Scientist: The target is an archaeal toxin with this sequence: MITWKNKPLIPDHNRNADGEMVELGLEIYQVIELLETGAEISRRKKGIIEKWCHRGQSIYIVAVEDYEDYWLIRHVGKIRATKDKLKIMRGEHHA

The starting binder is an antibody Fv, numbered sequentially along each chain: VH: QVQLVQSGAEVKKPGASVKLSCKASGYTFTKYFIHWVRQAPGQSLEWLGWIEPKYGIIQYSQKFQDRVTITRDTSARTSYMELSSLRSGDTAVYFCARDEPHRLRGILVYWGKGTLVTVSS VL: DIQMTQSPDSLAVSLGERATINCKSSQSLYSKSFKGNRLAWYQQKPGQPPKVLIYWASNRASGVPDRFSASGSGTDFTLTISSLQAADVAVYYCHQNSLQSQTFGQGTKVEIK

A model of the two together, with the target as the first chain:
């Protein structure tokens, strides 16, 4: 049974997440690994959790929305791991 | 035009397993969940689980999770439900049903005709 | 799991009269995300699979006659058939449809008096 925090995790088939997973070659178990190991990024929108995972020269991004009885995968992405992005992951803001 | 065609009736002995099939047509198989629901003679409906067919995401009923296995073959547009360690209380009609996407997820609009499984000595 | 209890277990109603079926859940079915209750009603005739009548507690499914209506919120829900017809003789089930776990009520058999 594939769950995260005891709720099923479902890609958004109507919007971008399904296509993004195909483009990145990600299966559900890999998305769960990113969610479990990633640094949580602060977001203003309630019910959305965004995780960033540093992997080599890249940061993988996963955003999920809490629908109470399941998680919806809203976004999966990959960006370059620049110094500015890594500072965001670490919560550093003494600039 | 949406159809769910289920496999034929089964007679099994206690302790055996049964694997039922549900072949879908008339829609894009990977966009809709398949649910499995059973009904013992004269009794209410019992939900067994659902499968999201594209990625193979599954949720099982807590009551059945140790004995039920739901799978799919996307090229055959077919879902399977296997129930192990059968007992007489598993005698029932087993339905597959398709839900609807988005806010209608979990609402069972299209149903197969059901498969009777009889478990007897 | 959420328990679903219907009342009555059986109901005999004269043609053209009102039939009322109640359903109670052990927990609230309200979803803040959808601003509605995860409760559906199904009709089942002998030898047939169930047919959905109502979803989100009060919305009629496509093709369901106006004489079927439903209301309720939280834990208490009601299905009403305003003028019973012969075609409405069936067993009716309430259903909570959370994606984590789903439960049907025990059913209410509706007959013509």
């Amino acid at each position: 049974m594939i769950t995260w925090k005891n709720k099923p995790l479902i890609p958004d088939h109507n919007r971008n997440a399904d296509g993004e997973m195909v483009e990145l070659g990600l299966e559900i178990y890999q998305v769960i690994e990113l969610l479990e190991t990633g640094a949580e990024i602060s977001r203003r929108k309630k019910g959305i959790i965004e995780k960033w995972c540093h992997r080599g020269q890249s940061i993988y991004i996963v955003a999920v929305e809490d629908y109470e009885d399941y998680w919806l995968i809203r976004h999966v992405g990959k960006i370059r791991a620049t110094k500015d992005k890594l500072k965001i992951m670490r919560g550093e803001h003494h600039a | 035009q949406v159809q769910l065609v289920q496999s034929g009736a089964e007679v099994k002995k206690p302790g055996a397993s049964v694997k039922l099939s549900c072949k879908a047509s008339g829609y894009t198989f990977t966009k809709y969940f398949i649910h499995w629901v059973r009904q013992a003679p004269g009794q209410s409906l019992e939900w067994l689980g659902w499968i999201e067919p594209k990625y193979g995401i599954i949720q099982y009923s807590q009551k059945f999770q140790d004995r039920v296995t739901i799978t799919r073959d996307t090229s055959a547009r077919t879902s399977y439900m296997e129930l192990s360690s059968l007992r007489s209380g598993d005698t029932a009609v087993y339905f597959c049903a398709r839900d609807e996407p988005h806010r209608l997820r979990g609402i069972l609009v299209y149903w197969g005709k059901g498969t009777l499984v009889t478990v007897s000595s | 799991d959420i328990q679903m209890t219907q009342s009555p277990d059986s109901l005999a109603v004269s043609l053209g009269e009102r039939a009322t079926i109640n359903c109670k859940s052990s927990q609230s079915l309200y979803s803040k995300s959808f601003k509605g209750n995860r409760l559906a009603w199904y009709q089942q005739k002998p030898g047939q699979p169930p047919k959905v009548l109502i979803y989100w507690a009060s919305n009629r499914a496509s093709g369901v006659p106006d004489r079927f209506s439903a209301s309720g919120s939280g834990t208490d829900f009601t299905l009403t058939i305003s003028s019973l017809q012969a075609a409405d003789v069936a067993v009716y089930y309430c259903h909570q449809n959370s994606l984590q776990s789903q439960t049907f009520g025990q059913g209410t058999k509706v007959e013509i008096k």

Where does it sit?

Colleague: Heavy CDR-H2 covers the target's Pro8, Ile10, Pro11, Met21 and Ile28, beside polar His13 and Asp18. The light chain meets the target loop of Tyr67, Glu68, Asp69 and Tyr70. Every structure and outcome here is a computed prediction, not a laboratory measurement.

Scientist: Take lysine in place of light Arg38, which forms a salt bridge with the target's Asp69, plus phenylalanine in place of light Leu99, which lies against Tyr70 and hydrogen-bonds to Asp69 through its backbone.

Colleague: That is a large predicted loss, with no reliable placement of the antibody. Lysine may not reproduce arginine's broad hydrogen bonding, or the ring may crowd Tyr70.

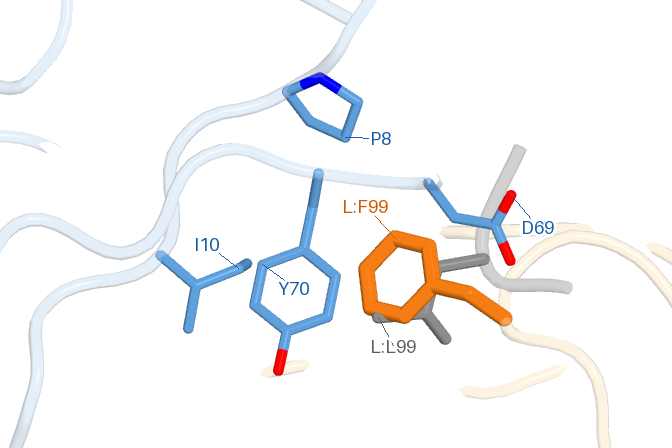
Phenylalanine in place of light Leu99, with the old side chain gray, the new one orange, and target residues including Asp69 and Tyr70 blue. The close-ups each come from a single predicted structure, whose polar contacts are dashed; only those that persist from model to model count as bonds in the text.

Scientist: What about glutamine in place of light Leu99, with leucine in place of heavy Tyr55? That tyrosine touches the target's Pro11, Met21 and Ile28 and hydrogen-bonds to Asp18.

Colleague: The pair is expected to reduce affinity, and the binding arrangement is uncertain. Leucine may underfill the ring's space, while glutamine makes a hydrophobic contact polar.

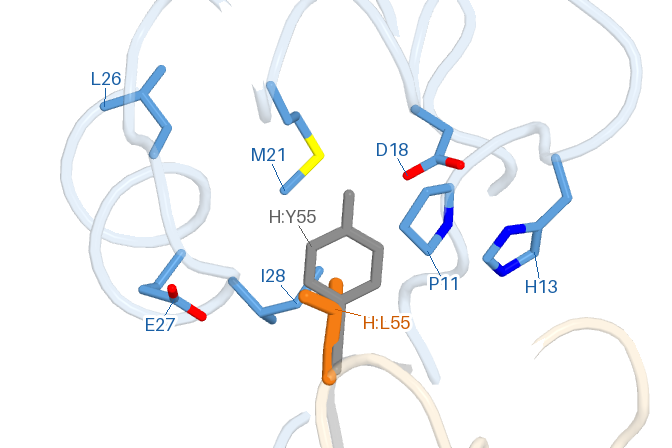
Leucine in place of heavy Tyr55, overlaid on the earlier pose near target Pro11, Asp18, Met21 and Ile28.

Scientist: And alanine in place of light Leu99, with phenylalanine in place of heavy Trp50, which rests on the target's Pro8 and Ile10?

Colleague: This variant is predicted to diminish binding sharply, again without a dependable pose. Both swaps probably remove useful hydrophobic surface. All three losses involve Leu99, but never alone, so the starting design remains the current lead without that position taking sole blame.

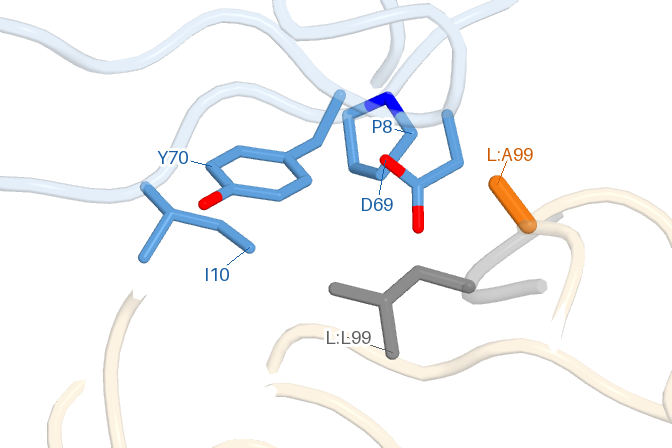
Alanine in place of light Leu99, near target Pro8, Ile10, Asp69 and Tyr70.

Scientist: In CDR-H3, consider leucine in place of heavy Arg105 and valine in place of heavy Ile107. Neither original holds a steady target contact.

Colleague: Together they give a predicted gain and become the current lead. Leu105 meets the target's Tyr70, and light Ser98 gains a hydrogen bond to Asp69. Leucine plausibly suits the aromatic ring, though Val107, still out of steady contact, could contribute indirectly.

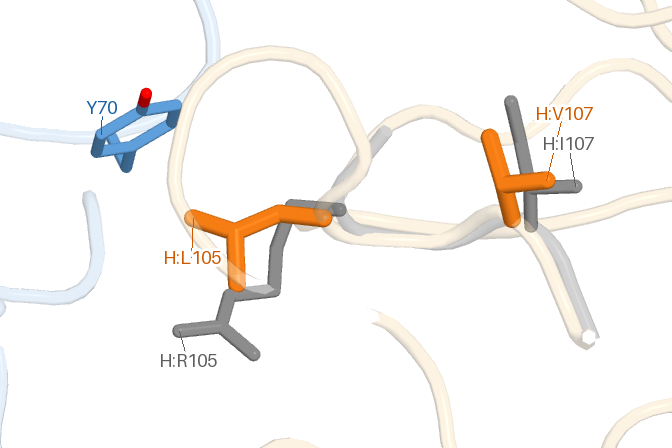
Leucine in place of heavy Arg105 and valine in place of heavy Ile107, with target Tyr70.

Scientist: Suppose we put methionine in place of heavy Ile57, which touches the target's Ile28, and serine in place of heavy Ile58, which grazes Met1 and Ile2.

Colleague: That is expected to hurt badly. Met57 reaches further, adding the target's Ile2, Leu9 and Ile10, but Ser58 has no lasting contact and light Ser33 loses a backbone hydrogen bond to Glu68. The branched isoleucines may support the loop's shape in a way that extra reach cannot replace.

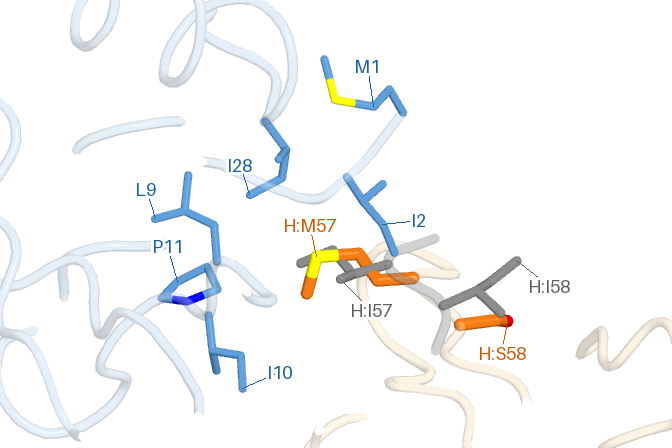
Methionine in place of heavy Ile57 and serine in place of heavy Ile58, near target Ile2, Leu9, Ile10 and Ile28.

Scientist: Heavy Lys54 touches the target's His13 and forms a salt bridge with Asp18. How does tyrosine in place of Lys54 fare?

Colleague: It is a predicted loss. The ring finds the target's Val22, but the salt bridge goes, as do hydrogen bonds from heavy Tyr55 to Asp18 and heavy His102 to Asn14. Asp18 probably benefits from a positive neighbor.

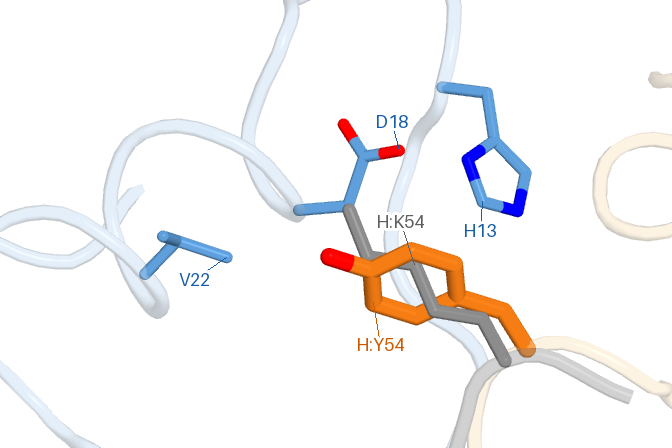
Tyrosine in place of heavy Lys54, near target His13, Asp18 and Val22.

Scientist: In CDR-L1, try aspartate in place of light Ser31, which hydrogen-bonds to the target's Glu68, and tyrosine in place of light Phe34, which leans on Tyr67.

Colleague: Binding is predicted to diminish greatly, and no trustworthy pose emerges. Repulsion between aspartate and Glu68 is a likely cause, although the added tyrosine hydroxyl cannot be cleared.

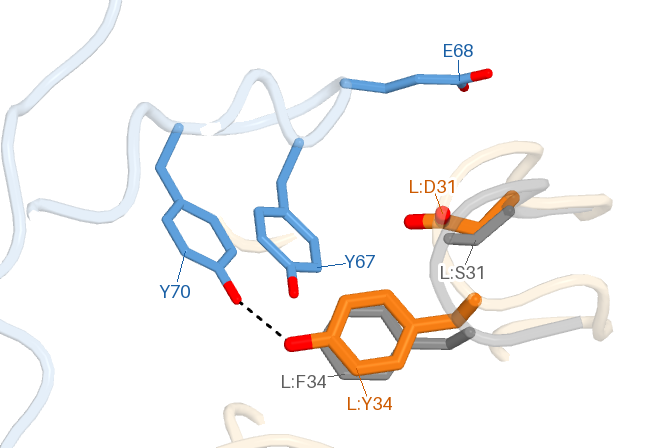
Aspartate in place of light Ser31 and tyrosine in place of light Phe34, near target Tyr67, Glu68 and Tyr70.

Scientist: What of phenylalanine in place of heavy Tyr55, which sits on the target's Pro11, Met21 and Ile28 and hydrogen-bonds to Asp18?

Colleague: This swap is expected to enhance affinity and joins the current lead. The ring keeps those neighbors and also contacts Val22 and Asp18. Heavy Lys31 takes over the Asp18 salt bridge from Lys54 and engages His13. The site seems to value the ring more than its hydroxyl, with lysine satisfying the acid.

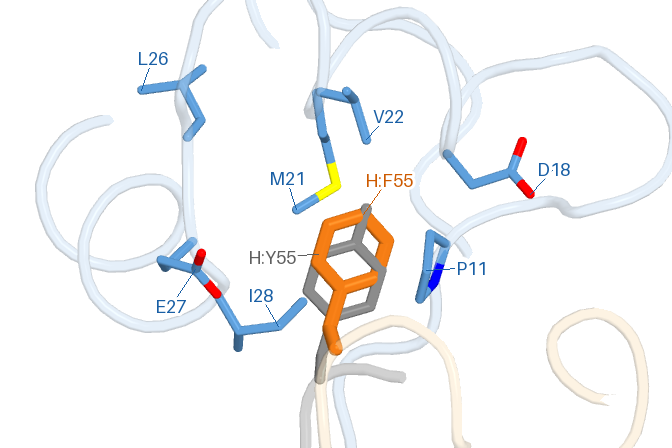
Phenylalanine in place of heavy Tyr55, among target Pro11, Asp18, Met21, Val22 and Ile28.

Scientist: Now take leucine in place of heavy Pro101, which brushes the target's Asn14, and glutamate in place of light Lys32, whose backbone hydrogen-bonds to Glu68.

Colleague: The result is a large predicted loss. Glu32 keeps the backbone bond, but Leu101 has no stable contact. Heavy Trp50 trades the target's Pro8 for Met1, and light Gln100 loses its hydrogen bond to Asn6. That suggests the antibody shifts, though the cause is unclear.

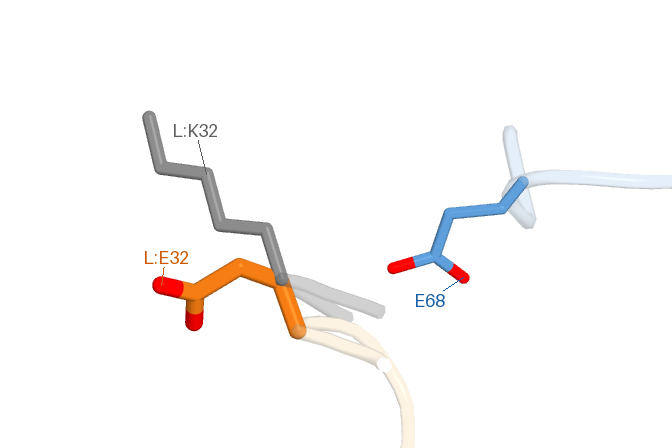
Glutamate in place of light Lys32, beside target Glu68.

Scientist: What if leucine in place of heavy Pro101 comes with histidine in place of light Phe34, which contacts the target's Tyr67 and Tyr70?

Colleague: Predicted binding is essentially unchanged, so the current lead stays. Leu101 touches the target's His13, and His34 keeps both tyrosines, presumably because it is also a flat ring.

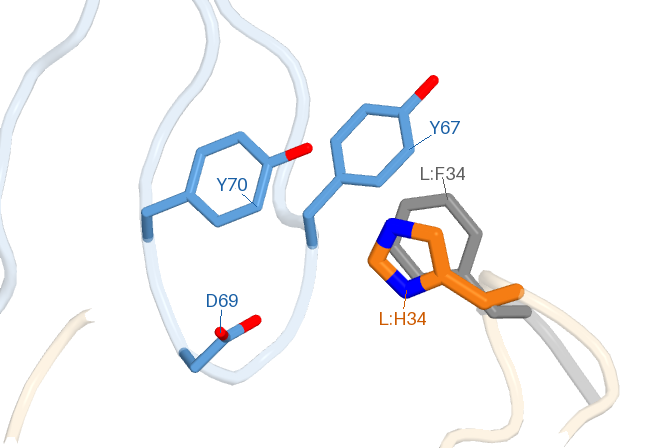
Histidine in place of light Phe34, near target Tyr67, Asp69 and Tyr70.

Scientist: And the two light swaps together, glutamate in place of Lys32 by the target's Glu68 and histidine in place of Phe34 by its tyrosines?

Colleague: Again the prediction is about level. His34 retains only Tyr67, light Ser33 adds contact with Glu68, and Glu32 keeps its backbone bond. A bond made through the backbone probably explains why this position can tolerate reversed charge.

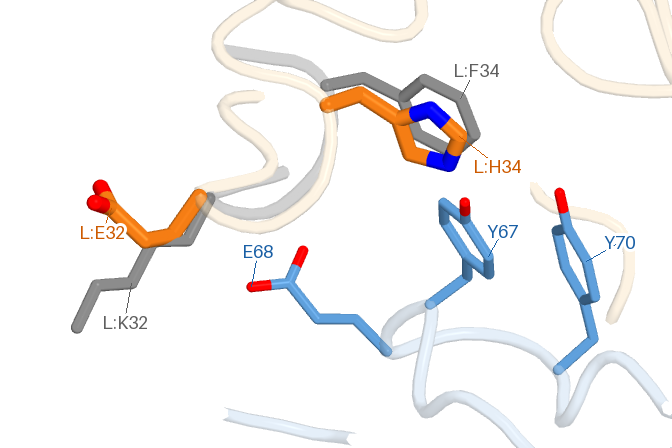
Glutamate in place of light Lys32 and histidine in place of light Phe34, near target Tyr67, Glu68 and Tyr70.

Scientist: Pair glutamate in place of light Lys32 with leucine in place of light Gln100, which touches the target's Asp69 and hydrogen-bonds to the Asn6 backbone.

Colleague: That is expected neither to help nor to hurt, and is not kept. Leu100 gives up the hydrogen bond but contacts Pro8 as well as Asp69, perhaps an even exchange.

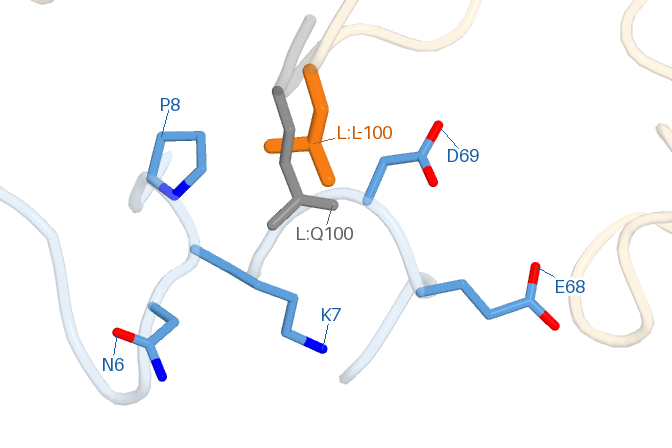
Leucine in place of light Gln100, near target Asn6, Pro8 and Asp69.

Scientist: How about tyrosine in place of heavy Phe55 and tryptophan in place of heavy Ile57? Both current residues touch the target's Pro11 and Ile28.

Colleague: Affinity is expected to fall steeply, with no convincing pose. Tyrosine undoes an earlier gain, and tryptophan may be too bulky to share that patch with another ring.

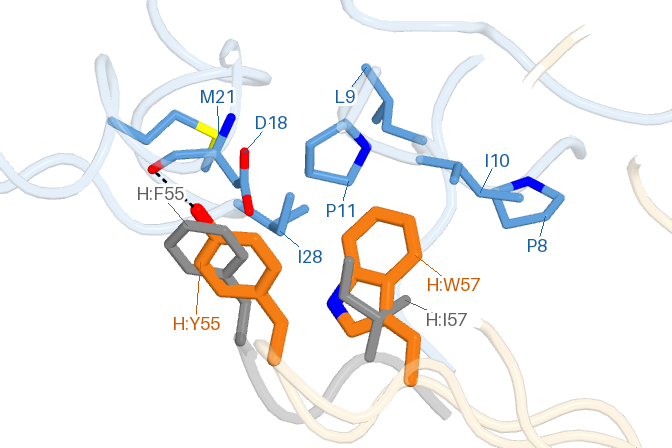
Tyrosine in place of heavy Phe55 and tryptophan in place of heavy Ile57, near target Ile10, Pro11, Met21 and Ile28.

Scientist: Consider glycine in place of heavy His102, which only skims the target's Asn14 and Tyr70, with glutamate in place of light Lys32, backbone-bonded to Glu68.

Colleague: This variant is predicted to boost binding and becomes the current lead. Both new residues make only faint contact, but heavy Pro101 settles against His13 and light Ser33 gains a hydrogen bond to Glu68. Glycine may give CDR-H3 room to settle, though neither swap appears alone.

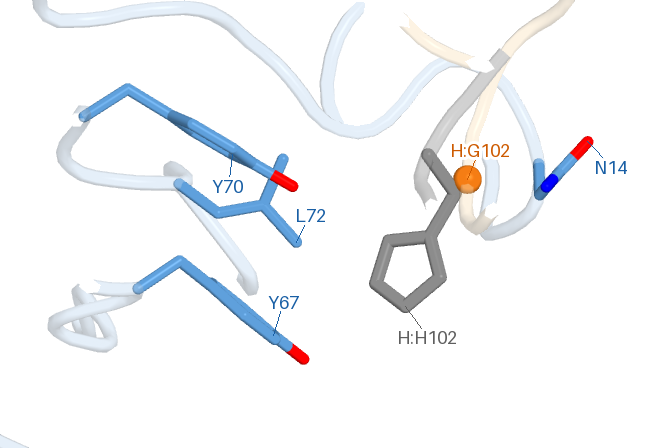
Glycine in place of heavy His102, near target Asn14, Tyr67 and Tyr70.

Scientist: On this background, what about leucine in place of heavy Pro101, now against the target's His13 and Asn14, with histidine in place of light Phe34, against Tyr67?

Colleague: The once neutral pair is now expected to hurt, and is dropped. His34 adds Tyr70, but Leu101 loses His13, and hydrogen bonds from light Ser33 to Asp66 and light Ser98 to Asp69 disappear. Proline may matter more once its neighbor is a flexible glycine.

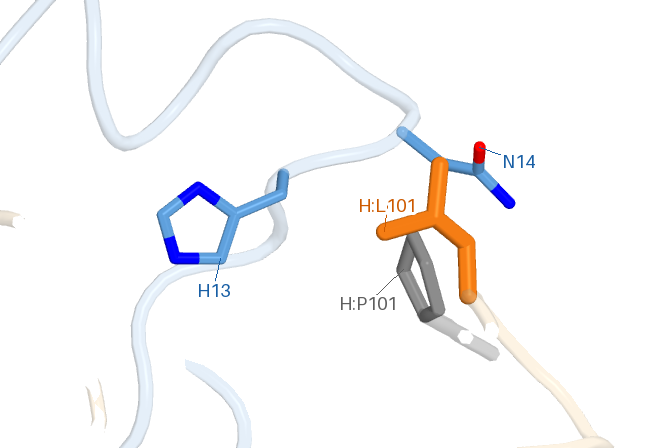
Leucine in place of heavy Pro101, near target His13 and Asn14.

Scientist: Which design comes out best overall?

Colleague: The one carrying heavy Phe55, Gly102, Leu105 and Val107 with light Glu32, a large predicted gain over the start with a confidently modelled interface: VH: QVQLVQSGAEVKKPGASVKLSCKASGYTFTKYFIHWVRQAPGQSLEWLGWIEPKFGIIQYSQKFQDRVTITRDTSARTSYMELSSLRSGDTAVYFCARDEPGRLLGVLVYWGKGTLVTVSS VL: DIQMTQSPDSLAVSLGERATINCKSSQSLYSESFKGNRLAWYQQKPGQPPKVLIYWASNRASGVPDRFSASGSGTDFTLTISSLQAADVAVYYCHQNSLQSQTFGQGTKVEIK

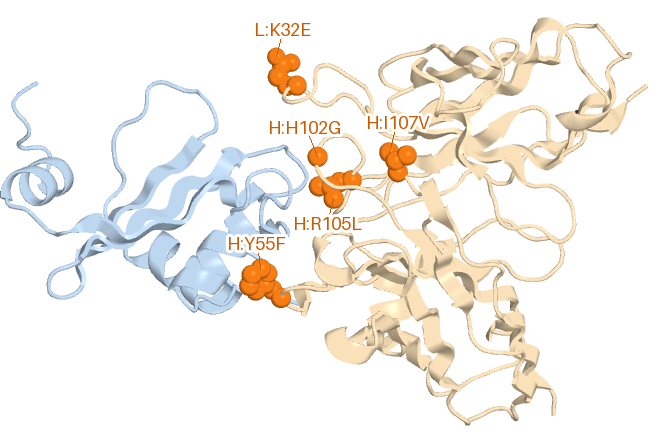
The final complex, with the target pale blue, the binder pale orange and side chains that differ from the start as orange spheres.

Scientist: So what does this target want?

Colleague: The predictions favor hydrophobic cover for its Pro8, Ile10, Pro11, Met21 and Ile28, supplied by heavy Phe33, Trp50, Phe55 and Ile57. Its Asp18 suits a nearby lysine, and its His13 is met by heavy Lys31, Glu52 and Pro101, with small Gly102 next door.

At the other loop, they favor heavy Leu105 and light Leu99 against the target's Tyr70, and a ring at light 34 against Tyr67. The target's Glu68 and Asp69 take hydrogen bonds from light Ser31, Ser33 and Ser98, plus the light Arg38 salt bridge.

They disfavor tyrosine at heavy 54 or 55. On the less certain evidence of paired swaps, avoid an acid at light 31 and replacements for light Arg38 and Leu99 or heavy Trp50, Ile57, Ile58 and Pro101.